# Minibinder design against a Cytobacillus oceanisediminis cytoplasmic protein

The target is a cytoplasmic protein from Cytobacillus oceanisediminis.

Target sequence: MSSGGNAYVHQTKVRGTIDIGSGFKGEKADIKGMITTGGNLEAETLSLQGGFEVGGVLNAGTMDIGLRFSVNKAEEIVGGKIIIKKNPSIPFFSFGKGGRLEAKIIEGDDIYLENTKADAVRGHHVKIGPGCEIGIVEYSGTYEYKSESVVKANKKI

Starting binder sequence: DDAEFEFTFRDADGREGRIVYIFRGRRVTRIERDAAAVELMRQAARPSIVDGRPRLRIPEIPALPPQ

Backbone model:
């Protein structure tokens, strides 16, 4: 399937802009800035303040993401604990209107989202904060949402 | 203007390799601690300044070296 493979990096700390043409697999990643991967981005723990474009699946056991720049993308986001929030630190001059995330599917155990557009969000405990546009939320435990967001359907599973 | 990119690798013996790229202005400094993975990362990584901004490009992150 994939030749060249995804390399494993124990710890990664980034302050700046990094472009990875392939996939990335690591244990701990702490990113302040911009990361682009051509393939999947995988970690045990991911702390990201800034922006990202992932050419496939963003997969982390725990992820804490502050969306700062323009539109951020992944096809799928998969995790255990997923926290994705708007980053309140806005540059004094910025092309972005605050950070926004687009994904098709977001799936996890405990999920909190802000400023996210997704076709489906699936989890055990799902909380939808402001700025979201979501096609369907499927939850097995609890579901909460803010009236400032659009969630077209929800279903307990 | 300033940037930092740090990677650590752990081999099967538990030894840690480390490589750091530090950008200050237009200068790039690289700091390494020995490990086979560090050498592979050093060969793959391409530090640059694009439009006055530091960037680290890695076309393909190398596989962990065999132990």
């Amino acid at each position: 399937m994939s030749s060249g493979g995804n390399a494993y990096v124990h710890q990664t700390k980034v302050r700046g802009t990094i472009d990875i043409g392939s996939g990335f697999k690591g244990e701990k990643a702490d990113i302040k800035g911009m990361i682009t991967t051509g393939g999947n981005l995988e970690a045990e723990t991911l702390s990201l303040q800034g922006g990202f474009e992932v050419g496939g699946v963003l997969n982390a056991g725990t992820m804490d993401i502050g969306l700062r720049f323009s539109v951020n993308k992944a096809e799928e986001i998969v995790g255990g604990k997923i926290i994705i929030k708007k980053n309140p630190s806005i540059p004094f001059f910025s092309f972005g209107k605050g950070g926004r995330l687009e994904a098709k599917i977001i799936e996890g155990d405990d999920i909190y989202l802000e400023n996210t557009k997704a076709d489906a969000v699936r989890g055990h405990h799902v909380k939808i904060g402001p700025g979201c546009e979501i096609g369907i939320v499927e939850y097995s435990g609890t579901y909460e949402y803010k009236s400032e967001s659009v969630v077209k359907a929800n279903k307990k599973i | 203007d300033d940037a930092e990119f740090e990677f650590t690798f752990r081999d099967a013996d538990g030894r840690e390799g480390r490589i750091v790229y530090i950008f200050r202005g237009r200068r790039v400094t690289r700091i390494e601690r020995d490990a086979a993975a560090v050498e592979l990362m050093r060969q793959a990584a391409r530090p640059s300044i694009v439009d006055g901004r530091p960037r680290l490009r890695i076309p393909e992150i190398p596989a962990l070296p065999p132990q």

All structures and binding effects described here are predicted by computation, not measured at the bench.

## 1. D2S+R10Q+I58G

D2S+R10Q+I58G greatly reduces predicted binding relative to the starting design, which remains the reference. Originally, binder D2 grazes target R15, R10 hydrogen-bonds to and lies against target H10, and the I58 backbone pairs with target D19 and G21. The mutant cannot be placed reliably on the target. A flexible glycine may loosen the strand pairing, but no mutation is isolated.

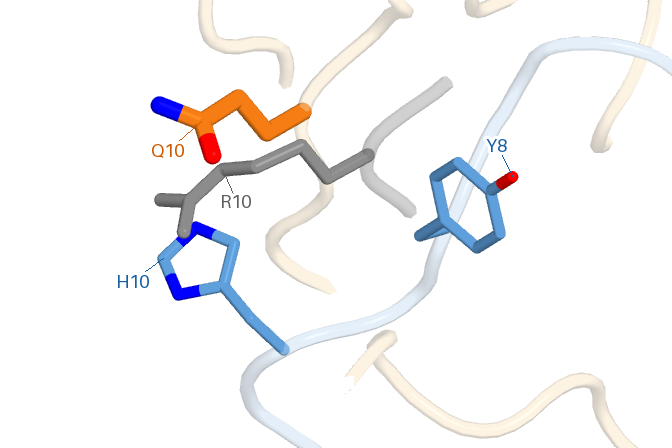
R10Q, with the old side chain gray, the new one orange, and target Y8 and H10 blue. In every panel, a dashed line is a polar contact in that particular model; some don't hold up in repeat predictions, and the text doesn't count them.

## 2. I61M

With I61M, predicted binding is stronger, and this mutant becomes the reference. Like isoleucine, methionine in this binder loop rests against target I20 and F24 and makes a backbone hydrogen bond to S22. Its flexible chain may fit that hydrophobic patch better. The contacts show no gain, however: packing on target A7 drops out here, as do the contacts of binder P59 and E60 with target S22.

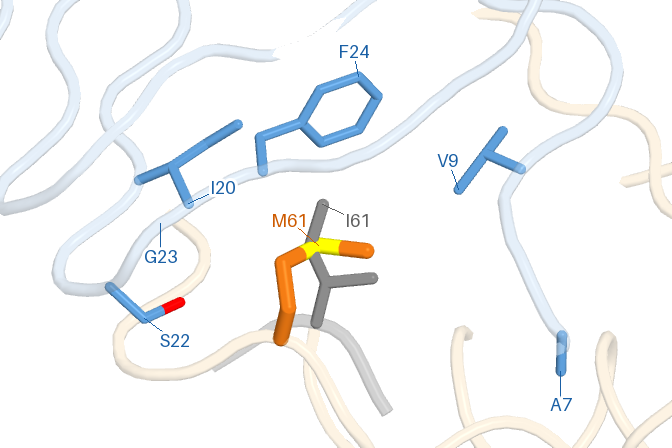
I61M among target A7, I20, S22 and F24.

## 3. A63D

A63D leaves predicted binding unchanged and is not kept. Neither residue holds a lasting contact with the target from this loop, so the added charge probably has little to act on.

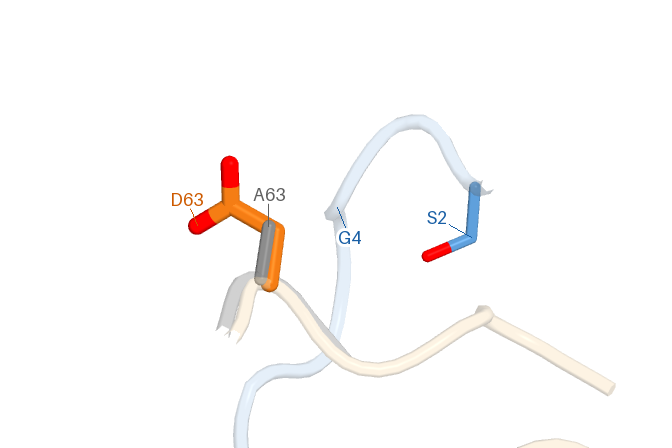
A63D with target S2 and G4.

## 4. R57L

R57L makes no appreciable difference to predicted binding, so the reference stands. Binder R57 only brushes target D19, whereas leucine packs against it. A nonpolar side chain presumably gains little from meeting a carboxylate.

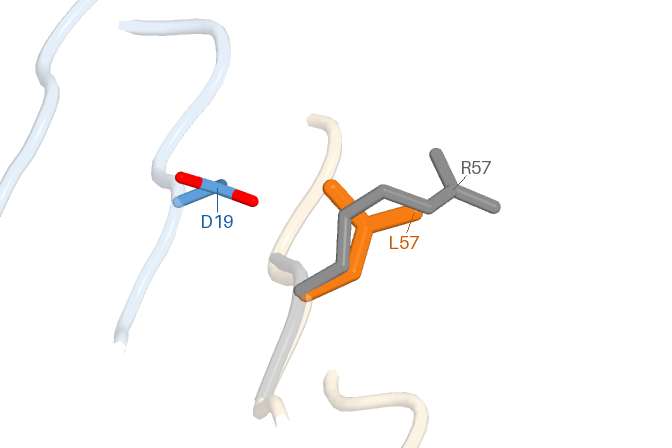
R57L beside target D19.

## 5. A35G+V38A+L40R

A35G+V38A+L40R improves predicted binding, and all three mutations join I61M in the reference. They lie in the binder's first helix and the loop before it, with no persistent target contact before or after. An effect on the binder's own fold is possible, but the contacts do not explain the gain.

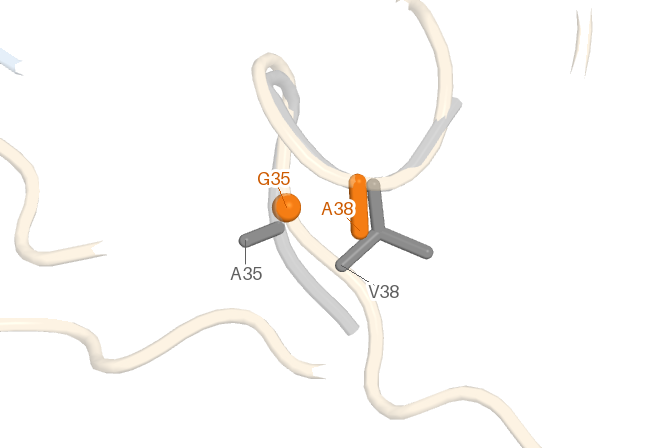
A35G and V38A, with no target residue near enough to show.

## 6. R57V

For R57V, predicted binding is about the same, and arginine stays. Either side chain only skims target D19. Together with R57L, this suggests that the charge at this strand 5 position contributes little.

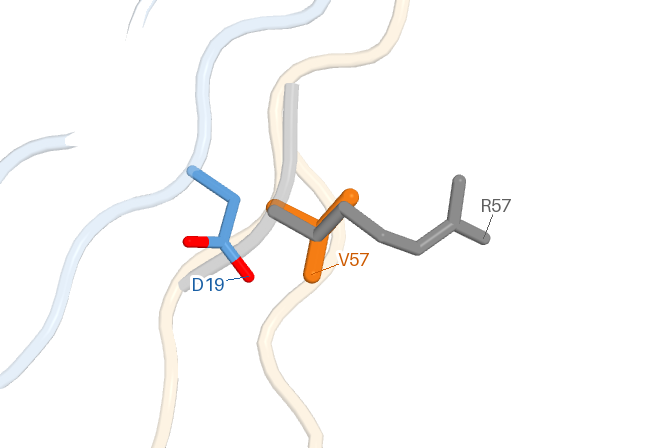
R57V beside target D19.

## 7. D1S+D34G

D1S+D34G gives stronger predicted binding and is carried into the reference. Both mutations remove a negative charge from binder loops, at positions that engage the target in neither version. Elsewhere, binder Q67 now packs against target Y8. That contact may contribute, although any link to either mutation is indirect.

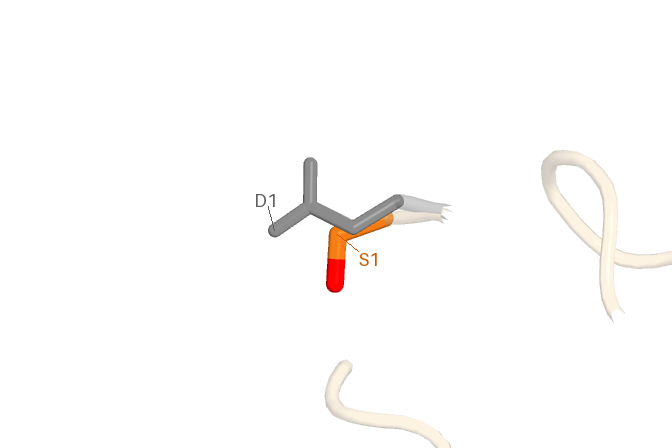
D1S, with no target residue close enough to draw.

## 8. V20A+A63P

V20A+A63P has no real effect on predicted binding and is dropped. Binder position 20, in strand 2, has no stable target contact either way, and proline removes only a glancing touch between A63 and target G5. Binder E4 gains packing and a salt bridge with target K13, without net benefit.

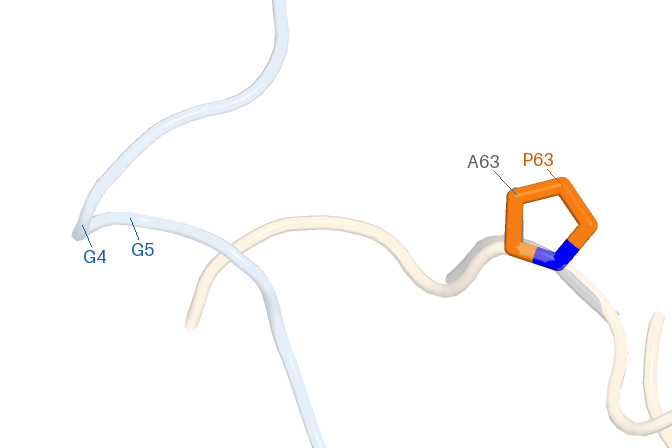
A63P with target G4 and G5.

## 9. E6Y+F9Q+R55Q

With E6Y+F9Q+R55Q, predicted binding is weaker, and the reference is retained. Binder Y6 keeps the backbone pairing with target K13 and adds packing there, while Q55 rests on target T17 as arginine does. Binder Q9 loses the phenylalanine's packing on target V9 and merely grazes Y8 and H10.

Binder L64 and Q67 also stop packing on target Y8, though P59 regains its backbone bond to target S22. Lost hydrophobic cover over V9 is a plausible cause, but F9Q is not tested alone.

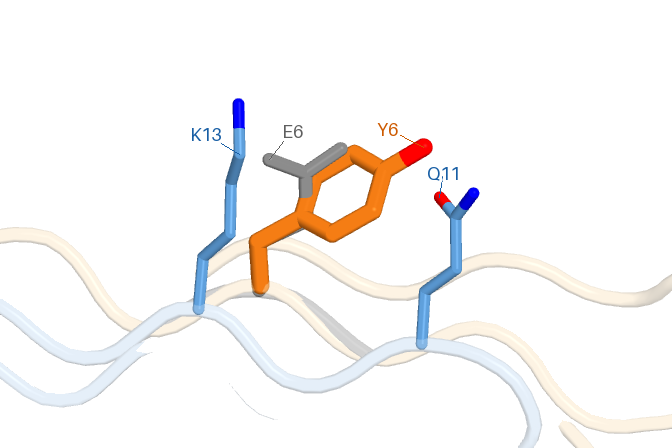
E6Y next to target Q11 and K13.

## 10. L56P+M61P

L56P+M61P sharply reduces predicted binding and is discarded. In the reference, binder L56 pairs its backbone with target T17 and D19 and packs against I18. Binder M61 covers target A7, I20 and F24, with a backbone hydrogen bond to S22. No dependable complex emerges for the mutant. Proline lacks an amide hydrogen and restricts the backbone, so it could disrupt either site.

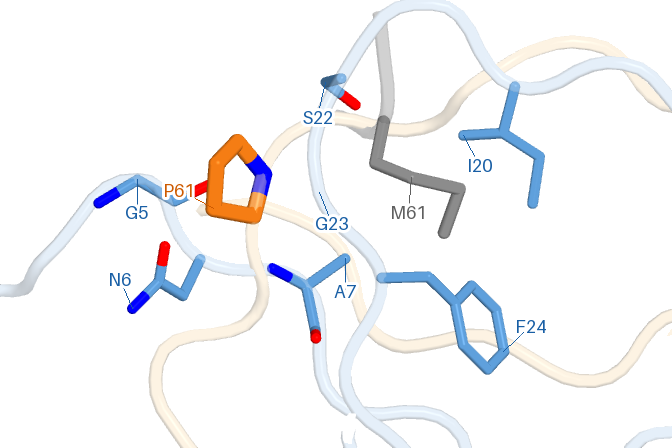
M61P, overlaid on the reference pose, with target A7, I20, S22 and F24.

## 11. T8L

After T8L, predicted binding is unchanged, and so is the reference. Leucine in binder strand 1 preserves the backbone pairing with target H10 and Q11 and the packing on Q11. Threonine's additional hydrogen bond to the Q11 backbone disappears, apparently at little cost.

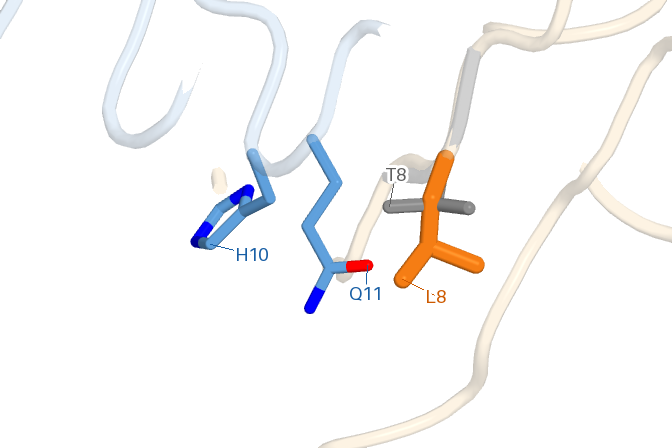
T8L beside target H10 and Q11.

## 12. E6K+F7H+A63M

E6K+F7H+A63M weakens predicted binding and is not adopted. Binder K6 still pairs with target K13, and M63 lightly touches target A7 and Y8 instead of G5. Where binder F7 spans target V9, T12 and I18, histidine reaches only T12, packing and hydrogen-bonding there.

A more polar ring probably suits this largely hydrophobic surface less well, though the mutations are not separated. Other contacts shift too: packing by binder T8, R55 and Q67 is lost, while gains include a salt bridge from E4 to target R15.

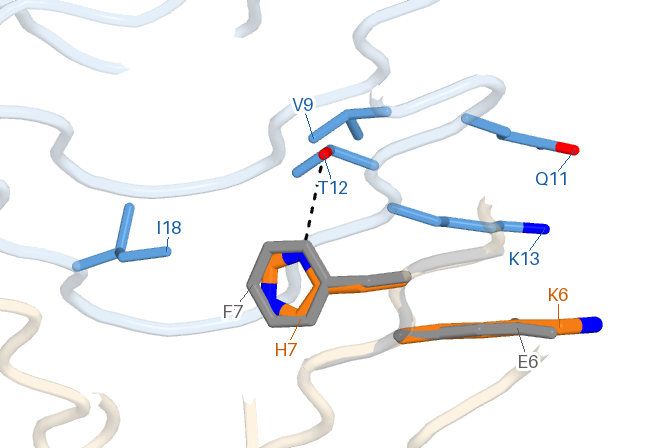
F7H and E6K with target V9, Q11, T12, K13 and I18.

## 13. F7M+R10H+I58L

F7M+R10H+I58L roughly matches the reference in predicted binding and does not replace it. Binder M7 contacts target V9 and T12 but no longer I18. The binder's new histidine takes over arginine's hydrogen bond and packing with target H10. Like isoleucine, binder L58 pairs with target D19 and G21 and lies against I20.

Binder S1 gains hydrogen bonds to target R15, and P59 loses its backbone bond to target G21. Keeping positions 7 and 58 hydrophobic may explain the tolerance.

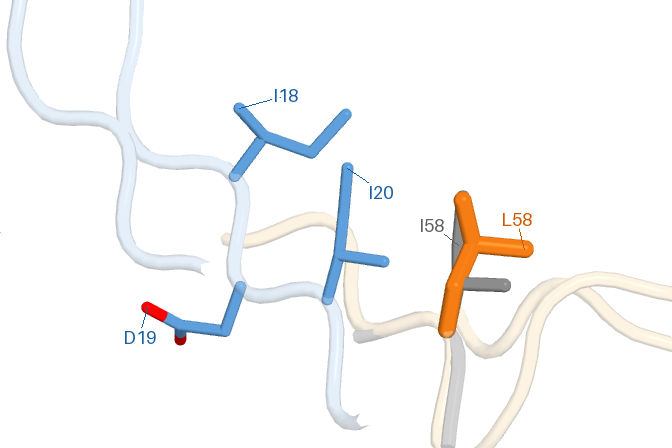
I58L alongside target I18, D19 and I20.

## 14. R10W+I58A

For R10W+I58A, predicted binding is much weaker, and neither mutation is kept. Binder W10 packs on target Y8 and H10 and pairs with the Y8 backbone, but lacks arginine's hydrogen bond to H10. Binder A58 touches target I18 instead of I20, and pairs with D19 but no longer G21.

Binder P59 also releases target G21, F7 leaves target V9, and T8 loses its extra bond to target Q11. New bonds from binder S1 and E4 to target R15 do not compensate. Alanine may be too small to anchor strand 5, or tryptophan may disturb strand 1.

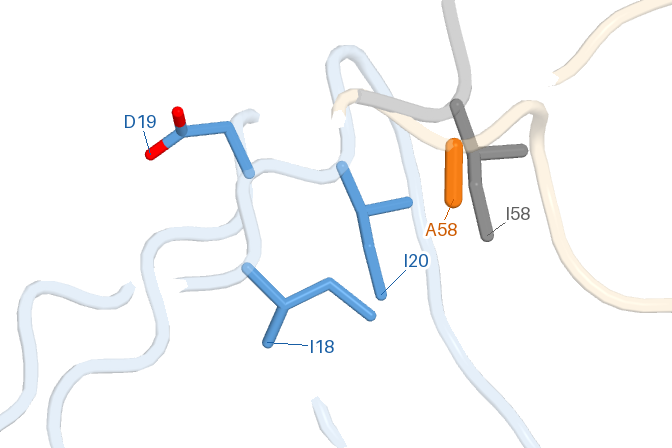
I58A alongside target I18, D19 and I20.

## 15. E4R

E4R is neutral for predicted binding and is set aside. Both binder residues pair with target R15 through the backbone, which probably explains why the charge reversal is tolerated. Binder Q67 stops packing on target Y8 without evident penalty, so that contact seems dispensable.

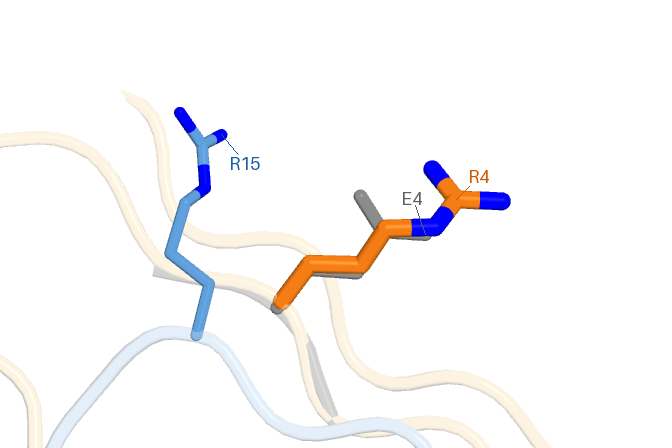
E4R beside target R15.

## 16. T8I+R26D

With T8I+R26D, predicted binding stays level and the reference holds. Binder I8 keeps the backbone pairing with target H10 and Q11 and the packing on Q11, while loop position 26 makes no sustained contact either way. Threonine's extra hydrogen bond is lost, as is the one from binder R10 to target H10, suggesting that neither is essential.

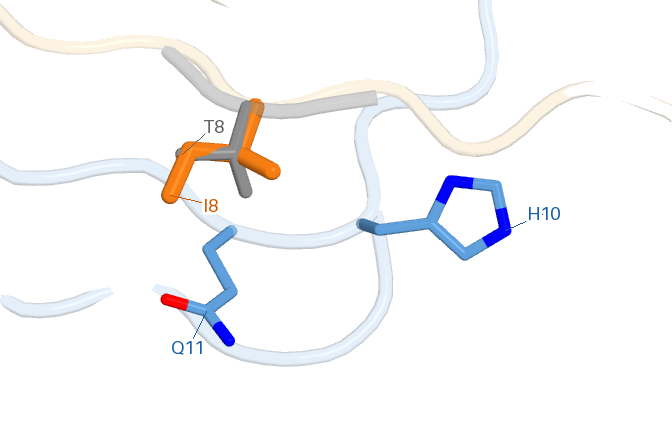
T8I beside target H10 and Q11.

## 17. L56R+Q67K

L56R+Q67K makes predicted binding far weaker and is rejected. In the reference, binder L56 sits against target I18 while pairing with T17 and D19, and binder Q67 packs on target Y8 and bonds to its backbone. The mutant's position on the target is uncertain. A charge facing hydrophobic I18 is the likelier cause, although Q67K cannot be excluded.

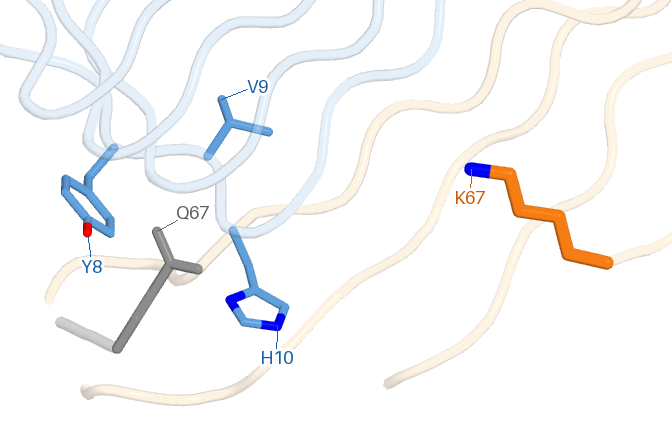
Q67K, overlaid on the reference pose, with target Y8, V9 and H10.

## Final design and what the target favors

The best design is mutant 7, which carries D1S+D34G+A35G+V38A+L40R+I61M. Its predicted binding is much stronger than that of the start, and its interface is modelled with confidence.

Final sequence: SDAEFEFTFRDADGREGRIVYIFRGRRVTRIERGGAAAERMRQAARPSIVDGRPRLRIPEMPALPPQ

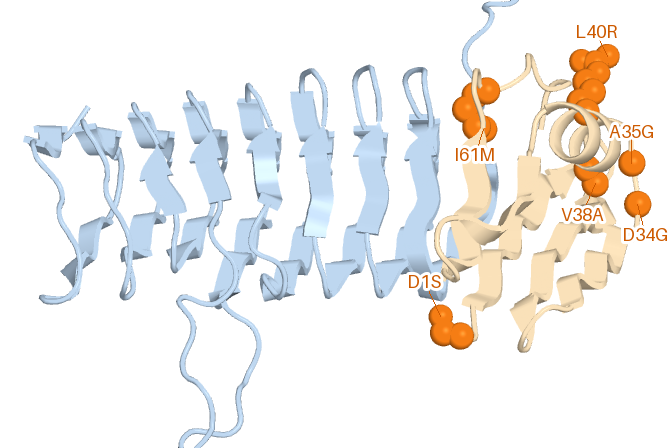
The final complex, with the target pale blue, the binder pale orange and side chains that differ from the start as orange spheres.

The predictions favor a binder that pairs backbones with the target along two strands. Binder positions 4, 6 and 8 meet target R15, K13, Q11 and H10, while positions 56, 58 and 59 meet target T17, D19 and G21.

Sizeable hydrophobic side chains accompany this pairing. Binder F5, F7 and F9 cover the surface around target V9, T12, V14 and I18, and binder L56 and I58 rest on target I18 and I20. At binder position 61, methionine is preferred to isoleucine against target I20 and F24, the only gain traced to a single mutation. The other gains come from grouped mutations outside the interface. Binder positions 4, 8, 57 and 63 tolerate varied side chains.

The changes to avoid, all inferred from combined mutations, are proline at binder position 56 or 61, arginine at 56, glycine or alanine at 58, and polar replacements for F7 or F9. Position 10 accepts arginine or histidine, whereas glutamine and tryptophan appear only in mutants with much weaker predicted binding.